# Reading an interface: edits to a minibinder against a family 2 glycosyl transferase

The target is a family 2 glycosyl transferase from Escherichia, or possibly one domain of it. Enzymes of this family transfer sugars from activated donors onto acceptor molecules.

Target sequence: MSNNYYIVCLVVIYKEKIFASGTIRSLLHSFSELKDTNKKILVKLWDNSPDSQSSTDLNRLKELFLQNDILLSYQHQKNNYPLSIVYNHFFQEFIHQARFLMLLDQDSIFGPEYFQEFYNAEKRSNVDLFLPKIMHKGRIISPTKIYYAKGFYYKEIASGFISSKKLGAINSGMIISSKYLIRTRFSYDIRLGNYCTDDFFMKKFRENKGIAYILDYSFDHDLTLSTLNDNSDSLRRRYEEMIKGKRLVYSNNIFEMIFIRLYIILNRCYISLKYKDLKYLKGFYE

The binder is a minibinder, a small protein built mostly of helices.

Starting design: MKFSDFSEEEKAALKSEENSYKALFKMVFKYFEAHGIDVSPALDDDFDPDDPEDQKAIASQLSPSFLSDFLADFESFILELFK

Folding the sequences together gives this model.
Amino acid sequence: MSNNYYIVCLVVIYKEKIFASGTIRSLLHSFSELKDTNKKILVKLWDNSPDSQSSTDLNRLKELFLQNDILLSYQHQKNNYPLSIVYNHFFQEFIHQARFLMLLDQDSIFGPEYFQEFYNAEKRSNVDLFLPKIMHKGRIISPTKIYYAKGFYYKEIASGFISSKKLGAINSGMIISSKYLIRTRFSYDIRLGNYCTDDFFMKKFRENKGIAYILDYSFDHDLTLSTLNDNSDSLRRRYEEMIKGKRLVYSNNIFEMIFIRLYIILNRCYISLKYKDLKYLKGFYE
Amino acid sequence: MKFSDFSEEEKAALKSEENSYKALFKMVFKYFEAHGIDVSPALDDDFDPDDPEDQKAIASQLSPSFLSDFLADFESFILELFK
């Protein structure tokens, strides 16, 4: 009868071997240090790569997790599904089987203190969303403070309860209460691609006045991999996908639609000068 | 009032990577006020730009003809500013 995972951790993989993933190594390390916990934990791997991982590697990883009573589930989808679809499938599969659902990328580096801080915070509160502090080059890049579709970086942010008002965050490291997802009937808009799923989630989270908690834990997120595709056509395609996502997220009233349009106008001009590429301005004329 | 009427300091802030969006936000509210739109709800410390009722307090004052003129003025202004 019991299908009660304490937490299910989703790791989305694309074109990376599982043992090369910083996130998978961090999970193995963290759970080996915390192995005397009696919490039922599953790691779900969603592999969007063209080719699946070798069965030898998967069996080895399954054995390593099982040494610490961690279950591994692997799913390969060669079509590289967008994150909106992947996250919806993940929630649908586990929302009634787990107390908490965690979103992870493939290249994070963290330790057991992350989960210890989560265990301590969860024990003492009725929280809908737990957020770590994500760092890049000495700057806190998540959580953020949101004004009209734009996130602003905190210079510093205290751990503990935080108002959902103006709260933003990136997907990586979110721990979401299944009770929140059930109560709100949340699902991602499938018109979103790989960008703005975090904006969409946080927009709905603010509208639902969710209860958020900032964990007393930080780790680095390497953003340099997101710019390794450096040909100008690829950069413009990613920019246009991000713009489309922003328009979808901020389409609920005319005030939001005005500000996102003004932002896009201003940003297209700025990015055109930054990259010296007038093709970023074509959206004005179309 | 037109966007071209803003000060050189305000225009320069729009070209600043760090401050451009805050500058845009302030200029839009000044522009609204100059055209008879009551922006006082947005000046309240309790104003929540993500609360539909707070947003409606300003959005309900925005006629289609005003919005058309406003957007056209802004587009012309920004294209000249970054020329």
């Amino acid at each position: 009868m019991s299908n009660n995972y304490y937490i299910v951790c989703l790791v989305v993989i694309y074109k990376e071997k599982i043992f090369a993933s910083g996130t998978i190594r961090s999970l193995l390390h963290s759970f080996s240090e915390l192995k005397d916990t009696n919490k039922k934990i599953l790691v779900k791997l969603w592999d969007n790569s063209p080719d699946s991982q070798s069965s030898t590697d998967l069996n080895r990883l399954k054995e390593l997790f099982l040494q610490n009573d961690i279950l591994l589930s692997y799913q390969h989808q060669k079509n590289n599904y967008p994150l909106s679809i992947v996250y919806n499938h993940f929630f649908q599969e586990f929302i009634h089987q787990a107390r908490f659902l965690m979103l992870l990328d493939q290249d994070s580096i963290f330790g057991p203190e992350y989960f210890q801080e989560f265990y301590n915070a969860e024990k003492r509160s009725n929280v809908d969303l737990f957020l770590p502090k994500i760092m890049h080059k000495g700057r806190i890049i998540s959580p953020t403070k949101i004004y009209y579709a734009k996130g602003f970086y905190y210079k510093e942010i205290a751990s503990g309860f935080i108002s959902s008002k103006k709260l933003g965050a990136i997907n990586s490291g979110m721990i979401i209460s299944s009770k929140y997802l059930i109560r709100t009937r949340f699902s991602y808009d499938i018109r979103l691609g790989n960008y703005c799923t975090d904006d969409f989630f946080m927009k709905k989270f603010r509208e639902n006045k969710g209860i958020a908690y900032i964990l007393d834990y930080s780790f680095d997120h390497d953003l340099t991999l997101s710019t390794l595709n450096d040909n100008s056509d690829s950069l413009r395609r990613r920019y246009e996908e991000m713009i489309k996502g922003k328009r979808l997220v901020y389409s609920n009233n005319i005030f939001e639609m005005i500000f996102i349009r003004l932002y896009i106008i201003l940003n297209r001009c700025y990015i055109s000068l930054k990259y010296k590429d007038l093709k970023y301005l074509k959206g004005f004329y179309e | 009032m037109k966007f071209s009427d803003f000060s050189e300091e305000e225009k320069a802030a729009l070209k600043s990577e760090e401050n451009s969006y805050k500058a845009l936000f302030k200029m839009v509210f000044k522009y609204f006020e100059a055209h008879g739109i009551d922006v006082s709800p947005a000046l309240d410390d309790d104003f929540d730009p993500d609360d539909p009722e707070d947003q409606k307090a300003i959005a309900s004052q925005l006629s289609p003809s005003f919005l058309s003129d406003f957007l056209a003025d802004f587009e012309s202004f920004i294209l000249e500013l970054f020329k």

What does the site offer? Much of it is helical and greasy: the target's Ile254, Phe255, Ile258, Phe259, Leu262, Ile265, Leu266, Cys269 and Leu273. Around this lie positive charges, among them Lys165, Lys203, Arg206, Lys209 and Arg261, and a strand and loop stretch from Ile146 to Phe152. In the starting model, binder helices 2 and 5 cover much of the greasy surface, while a loop rich in Asp faces the positive charges. All structures and outcomes here are computed, not measured: they come from predicted complexes, judged at the binding interface.

## Asp46 to Glu

Asp46 sits in the binder's acidic loop. What happens if its side chain grows by one carbon and keeps its charge?

Prediction: the edit is tolerated, ranking about level with the parent sequence, which stays as it is. Asp46 already reaches the target's Lys165 through a backbone hydrogen bond. Glu46 keeps that bond and adds a salt bridge to the same lysine. Elsewhere, binder Tyr21 loses its packing against target Tyr148, and Lys22 loses Phe152. Perhaps the gain and the losses offset each other.

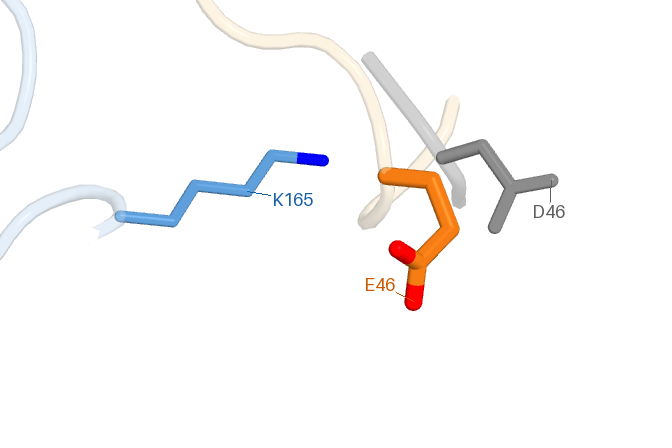
Close-up of Asp46 to Glu, with the old side chain gray, the new one orange and the target's Lys165 blue. Dashes in these pictures mark polar contacts in a single prediction; only those that persist from model to model count as bonds in the text.

## Gln55 to Ile with Phe82 to Val

Two edits arrive together. In helix 4, polar Gln55 becomes greasy Ile; in helix 5, the large aromatic Phe82 becomes the smaller Val. Does the interface gain or lose?

Prediction: the pair ranks worse, and the parent sequence stays. Gln55 hydrogen-bonds to the target's Asn253; Ile55 cannot, though it still touches Asn253 and now Phe255. Phe82 lies against the target's Leu266, Cys269 and Leu273, whereas Val82 keeps only Cys269. Lost polarity and lost bulk are both plausible reasons, and this variant cannot separate them.

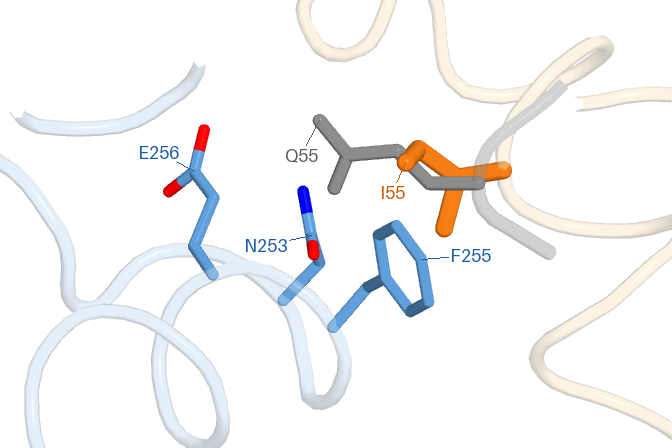
Close-up of Gln55 to Ile, with the target's Asn253, Phe255 and Glu256.

## Glu17 to Met

Glu17 sits in a loop just before helix 2. Would a flexible, greasy side chain do better there?

Prediction: the edit is damaging, and the parent sequence stays. Glu17 hydrogen-bonds to the target's Tyr270 and rests against it. Met17 touches more of the target, reaching Tyr263, Leu266 and Asn267 as well as Tyr270, but it has no hydrogen bond to offer. Binder Phe29 also loses its contact with target Phe255. The lost polar interaction may outweigh the extra greasy contact.

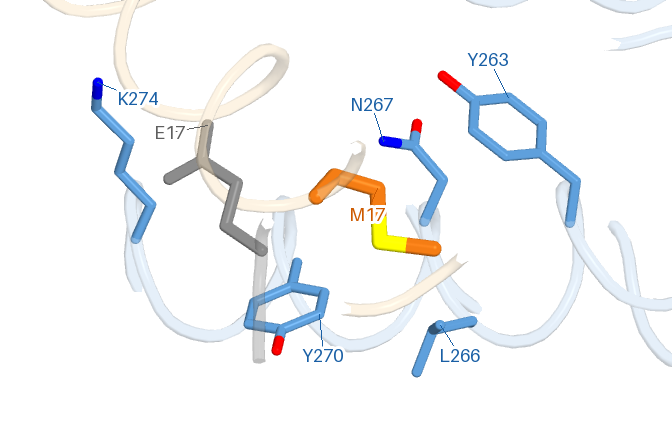
Close-up of Glu17 to Met, with the target's Tyr263, Leu266, Asn267, Tyr270 and Lys274.

## Pro49 to Gln

Pro49 belongs to the acidic loop. Proline is rigid, and its side chain cannot hydrogen-bond. What might Gln do in its place?

Prediction: binding is stronger, by the model, and Gln49 enters the parent sequence. Pro49 merely rests against the target's Tyr148. The Gln49 side chain hydrogen-bonds to the backbone of target Ile146 and Tyr148, and it packs against Tyr147 and Tyr148. Nearby, binder Asp48 gains a salt bridge with target Lys209, and Phe82 gains contact with Tyr270. A polar side chain meeting exposed backbone is a likely part of the improvement.

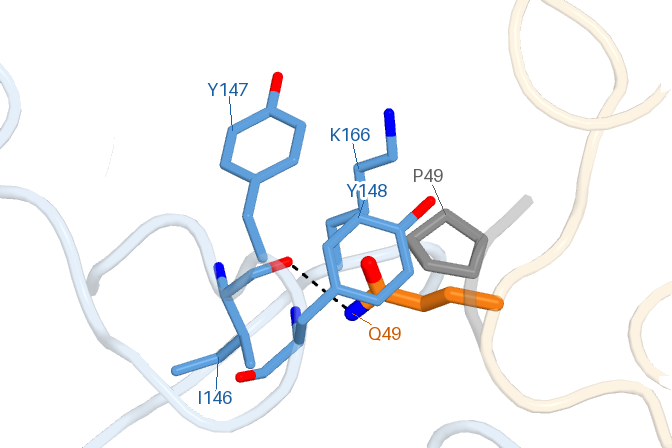
Close-up of Pro49 to Gln, with the target's Ile146, Tyr147, Tyr148 and Lys166.

## Glu75 to Asp

Now helix 5, where Glu75 lies near the target's Arg261. The charge stays and the side chain gets shorter. Is shorter worse?

Prediction: no, this variant is more likely to bind, and Asp75 joins the parent sequence. In the current model Glu75 makes only slight contact with the target's Arg261, Ile265, Phe284 and Tyr285. Asp75 forms a salt bridge with Arg261. Binder Leu24 gains target Tyr263, while Phe74 loses Ile265 and Ile78 loses Leu266. The shorter acid seems to suit this spot, presumably through its pairing with Arg261.

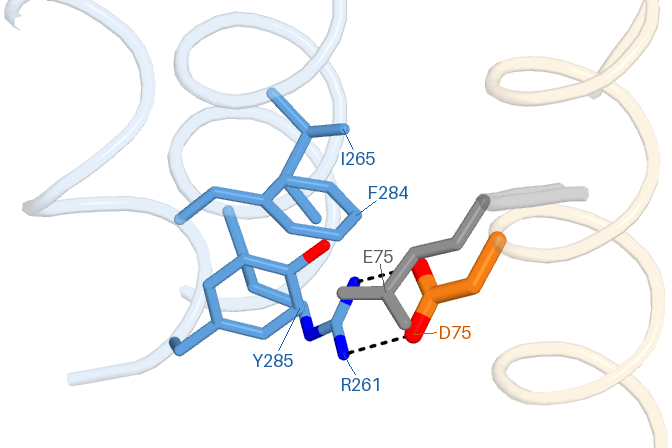
Close-up of Glu75 to Asp, with the target's Arg261, Ile265, Phe284 and Tyr285.

## Glu17 to Asp

Back to the loop before helix 2. If Met does poorly at position 17, what of a shorter acid?

Prediction: the edit changes little, and the parent sequence stays. Glu17 now has a salt bridge with the target's Lys274 besides its hydrogen bond and packing at Tyr270. Asp17 gives up the salt bridge but keeps both interactions with Tyr270. That the ranking holds suggests the Lys274 pairing adds little.

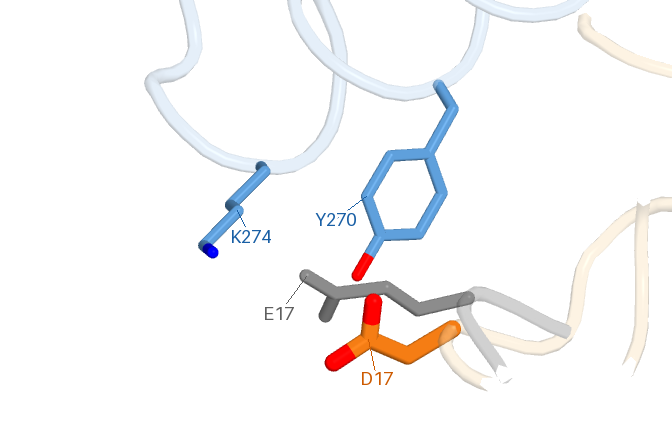
Close-up of Glu17 to Asp, with the target's Tyr270 and Lys274.

## Asp51 to Asn

Asp51 is another acid in the loop facing the target's lysines. Does removing its charge matter?

Prediction: hardly; the variant ranks about the same, and the parent sequence stays. Asp51 forms a salt bridge with the target's Lys209, while neutral Asn51 settles on no lasting partner. Binder Phe29 also loses target Phe255. Asp48 pairs with Lys209 too, which may be why the loss is bearable.

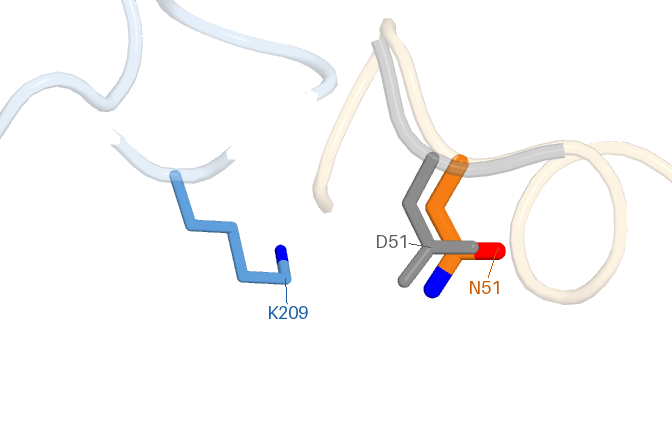
Close-up of Asp51 to Asn, with the target's Lys209.

## Asp75 to Asn

Asn is nearly the same size as Asp but carries no charge. What does that swap do in helix 5?

Prediction: it is damaging, and the parent sequence keeps Asp75. The salt bridge with the target's Arg261 disappears, and Asn75 only grazes Ile265. Binder Phe74 gains contact with Ile265, but Tyr21 loses Tyr148. With size almost unchanged, the missing negative charge is the likeliest cause.

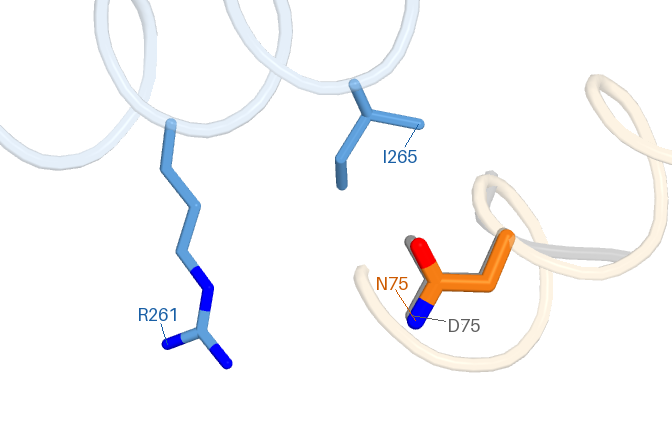
Close-up of Asp75 to Asn, with the target's Arg261 and Ile265.

## Glu17 to Ala

What if position 17 loses nearly its whole side chain?

Prediction: the variant is less likely to bind, and the parent sequence stays. Glu17's hydrogen bond to the target's Tyr270 and its salt bridge with Lys274 both go, leaving Ala17 a glancing touch on Tyr270. Contacts shift elsewhere: binder Tyr21 and Lys22 gain Tyr147, Leu14 loses Leu266, Leu24 loses Tyr263, and Val28 trades Phe259 for Leu262. Because Asp17 does well enough without the salt bridge, the lost interaction with Tyr270 looks like the more telling one.

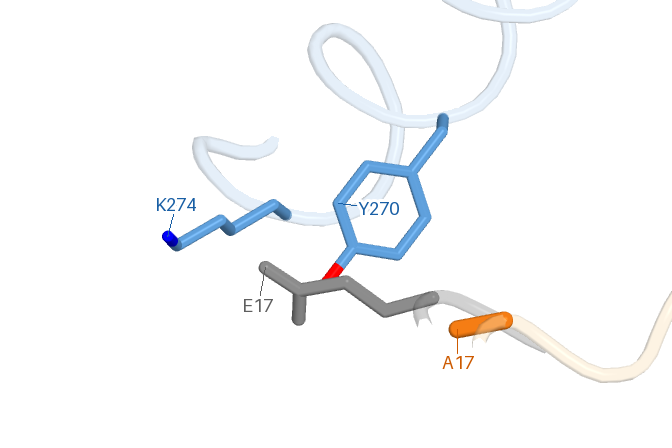
Close-up of Glu17 to Ala, with the target's Tyr270 and Lys274.

## Phe29 to Met

Phe29 in helix 2 faces two aromatic residues of the target. Must it be aromatic as well?

Prediction: apparently not; the edit is tolerated, with the parent sequence unchanged. Phe29 lies against the target's Phe255 and Phe259, and Met29 keeps both contacts. Binder Leu79 also picks up Tyr285. Met is greasy and fairly large, which may be all this spot asks for.

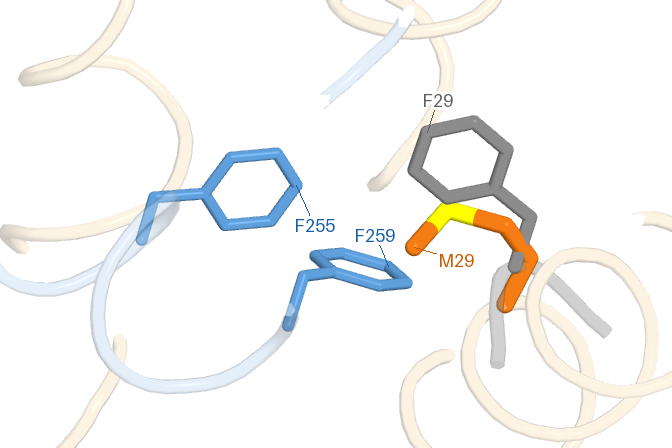
Close-up of Phe29 to Met, with the target's Phe255 and Phe259.

## Leu14 to Ala with Asp50 to Ala

Here both edits trim to Ala: greasy Leu14 in helix 1 and acidic Asp50 in the loop. How much can the interface spare?

Prediction: not this much. The pair ranks far worse, and the parent sequence stays. Leu14 loses its packing against the target's Leu266. Asp50 loses salt bridges with Lys203 and Arg206, and Ala50 has only a backbone hydrogen bond to Tyr148. The loop suffers more widely, as binder Asp46 and Asp48 both lose Lys165. Lost charge and lost greasy contact may each contribute, but nothing here divides the blame.

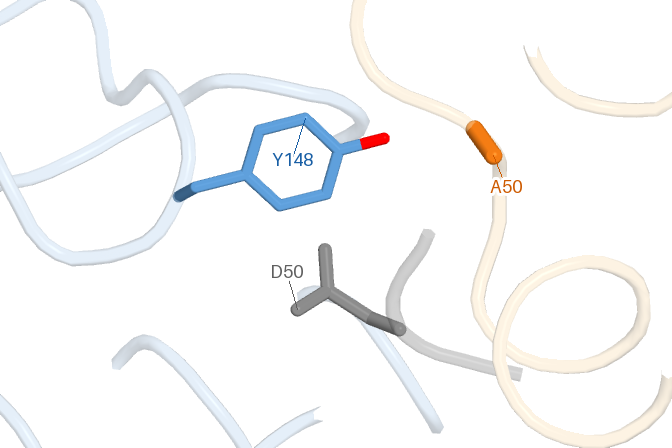
Close-up of Asp50 to Ala, with the old binder laid onto the new pose and the target's Tyr148 shown.

## Ser20 to Gly with Phe25 to Glu

Both edits fall in helix 2. Ser20 shrinks to Gly, and greasy Phe25 becomes charged Glu. Is giving up an aromatic side chain a mistake?

Prediction: the pair is advantageous, and both edits enter the parent sequence. Phe25 packs against the target's Tyr148 and Phe259. Glu25 lets Phe259 go but stays against Tyr148 and hydrogen-bonds to it. Position 20 has only slight contact before and after. Binder Tyr21 shifts from Tyr148 to Leu266 and Asn267, the latter through a hydrogen bond, and Leu14 gains a backbone hydrogen bond to Tyr270 while Glu17 loses its own. Glu25's new bond may help, but the two edits are never tested apart.

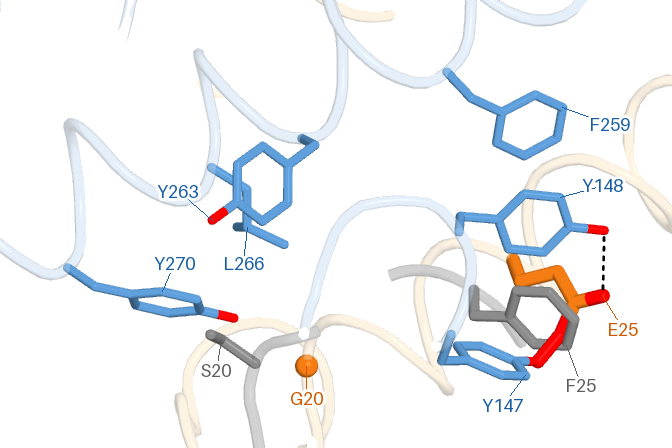
Close-up of Phe25 to Glu and Ser20 to Gly, with the target's Tyr147, Tyr148, Phe259, Tyr263, Leu266 and Tyr270.

## Leu71 to Asp

Leu71 in helix 5 lies against the target's Arg261. Would an acid be the better neighbor?

Prediction: it is no better and no worse, so the parent sequence stays. Asp71 keeps the packing and adds a salt bridge with Arg261. Binder Asp75 and Leu79 also gain contacts, with Phe284 and Tyr285. Asp75 already pairs with Arg261, so a second acid may be redundant.

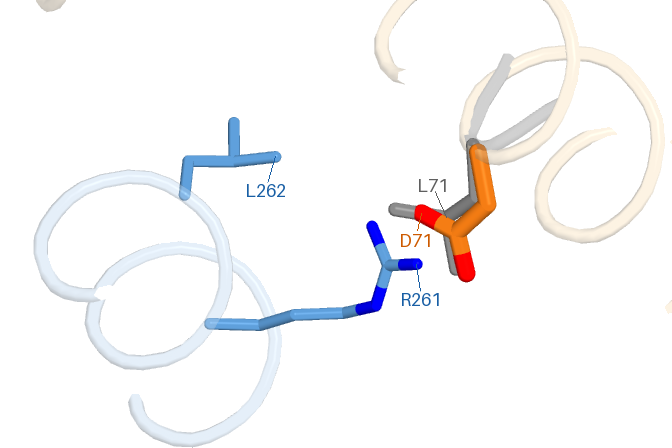
Close-up of Leu71 to Asp, with the target's Arg261 and Leu262.

## Phe82 to Leu

Phe82 sits near the end of helix 5, among greasy target residues. Can Leu stand in for it?

Prediction: yes, the variant ranks about even, and the parent sequence stays. Phe82 touches the target's Leu266, Cys269, Tyr270 and Leu273, while Leu82 keeps only Cys269. So much lost contact might be expected to cost something, and the contacts do not explain why it doesn't.

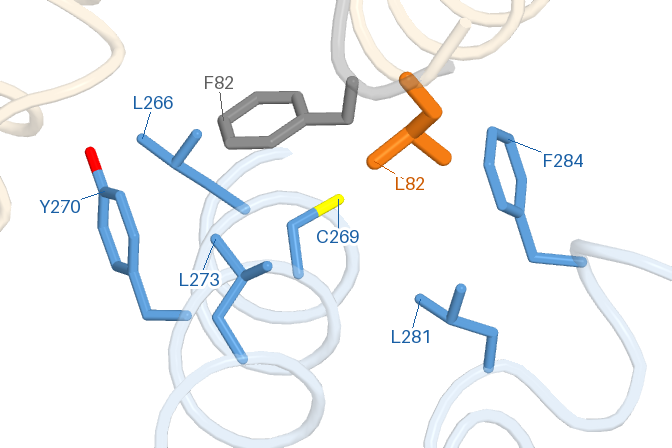
Close-up of Phe82 to Leu, with the target's Leu266, Cys269, Tyr270, Leu273, Leu281 and Phe284.

## Tyr21 to Pro

Tyr21 is in helix 2, and proline generally fits poorly inside helices. Does the design suffer?

Prediction: surprisingly, the edit is tolerated; the parent sequence stays. Tyr21 packs against the target's Lys150, Tyr263, Leu266 and Tyr270 and hydrogen-bonds to Asn267. Pro21 keeps Lys150, gains Phe152 and loses the rest, and binder Asp46 loses its bond to Lys165. Nothing in these contacts accounts for the steady ranking.

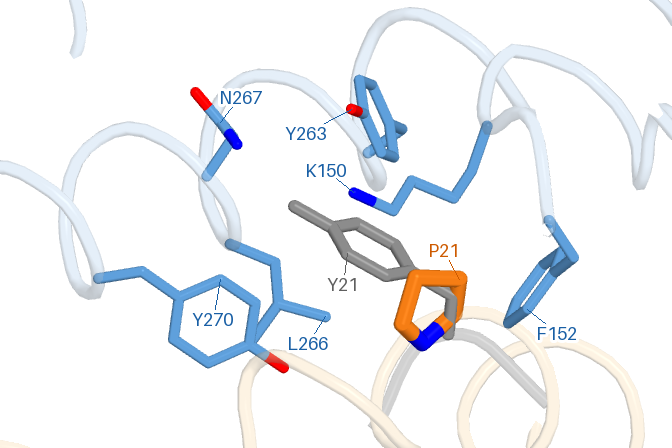
Close-up of Tyr21 to Pro, with the target's Lys150, Phe152, Tyr263, Leu266, Asn267 and Tyr270.

## Asp51 to Glu

Position 51 tolerates losing its charge. Does a longer acid improve it?

Prediction: the ranking barely moves, and the parent sequence stays. Glu51 keeps the salt bridge with the target's Lys209, but binder Asp48 loses its own with that lysine. Asp75 and Leu79 gain Phe284 and Tyr285. One acid may simply be replacing another at Lys209.

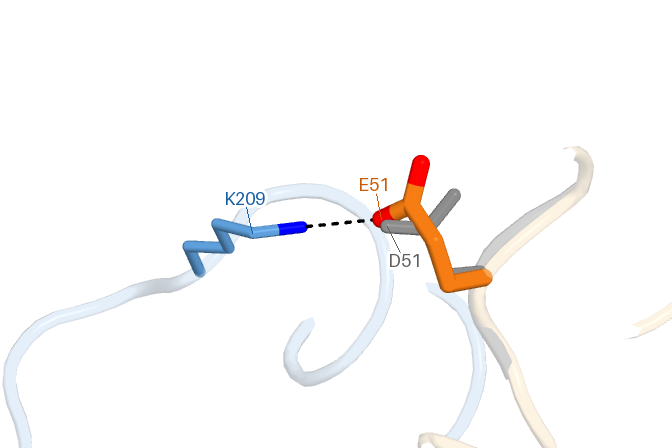
Close-up of Asp51 to Glu, with the target's Lys209.

## Glu17 to Arg

Finally, position 17 has its charge reversed. With the target's Lys274 close by, is that harmful?

Prediction: no clear change; the variant ranks about equal, and the parent sequence stays. Since the helix 2 edits, Glu17 only packs against the target's Tyr270, and Arg17 does the same. It also sits near Lys274, a like charge, while binder Asp75 gains Phe284. The preserved contact with Tyr270 may be what matters.

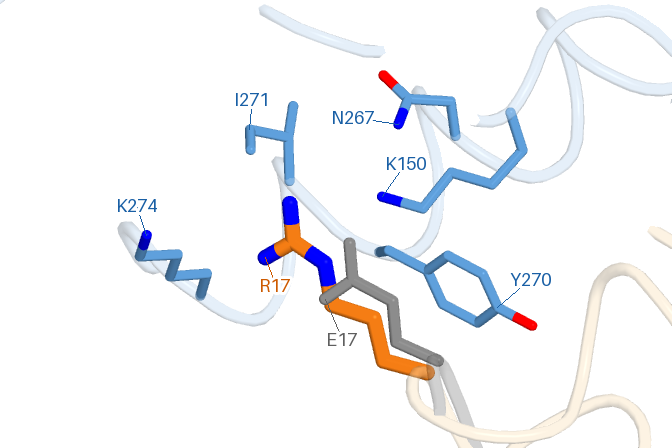
Close-up of Glu17 to Arg, with the target's Lys150, Asn267, Tyr270, Ile271 and Lys274.

## The final design

The best design carries four edits: Pro49 to Gln, Glu75 to Asp, Ser20 to Gly and Phe25 to Glu. It ranks far better than the starting design, and its interface is predicted with confidence. Whether it binds in reality is unknown.

Final design: MKFSDFSEEEKAALKSEENGYKALEKMVFKYFEAHGIDVSPALDDDFDQDDPEDQKAIASQLSPSFLSDFLADFDSFILELFK

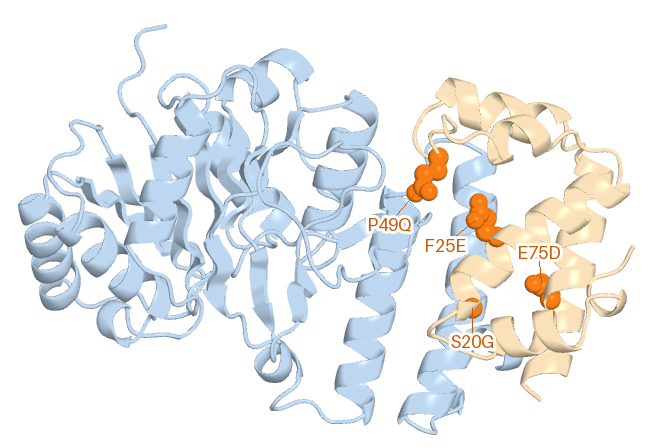
The whole final complex, with the target pale blue, the binder pale orange and the side chains that differ from the start as orange spheres.

## What this target wants from a binder

The predictions favor a greasy core with well-placed polar and acidic groups around it. In the final model, the binder's Leu24, Val28, Phe29, Ile58, Leu67, Phe70, Phe74, Ile78, Leu79 and Phe82 cover the target's helical surface. Most of these were never varied, so their importance is inferred from contact alone. Where swaps were tried, Met serves at position 29 and Leu at 82; Val at 82 appears only in a losing pair.

At the edges, chemistry must match the neighbor. Position 75 favors Asp, facing the target's Arg261; Glu ranks lower, and neutral Asn loses ground. Position 49 favors Gln, which can reach the backbone at Tyr148. Position 25 accepts Glu beside Tyr148, though its benefit is tied to Gly20.

Position 17 appears to want a polar or charged side chain against Tyr270. Met and Ala are damaging there, while Asp and Arg are tolerated, Arg only in the later parent sequence. In the acidic loop, positions 46 and 51 are forgiving, and so are 21 and 71 in the helices.

What should be avoided? Above all, trimming Leu14 and Asp50 together, the costliest change seen, though either could be to blame. Replacing Gln55 with a greasy residue is also suspect, but that evidence comes from a pair. The broader lesson is that more contact does not guarantee a better prediction: Met17 gains neighbors and ranks worse, while Leu82 loses them and holds its place.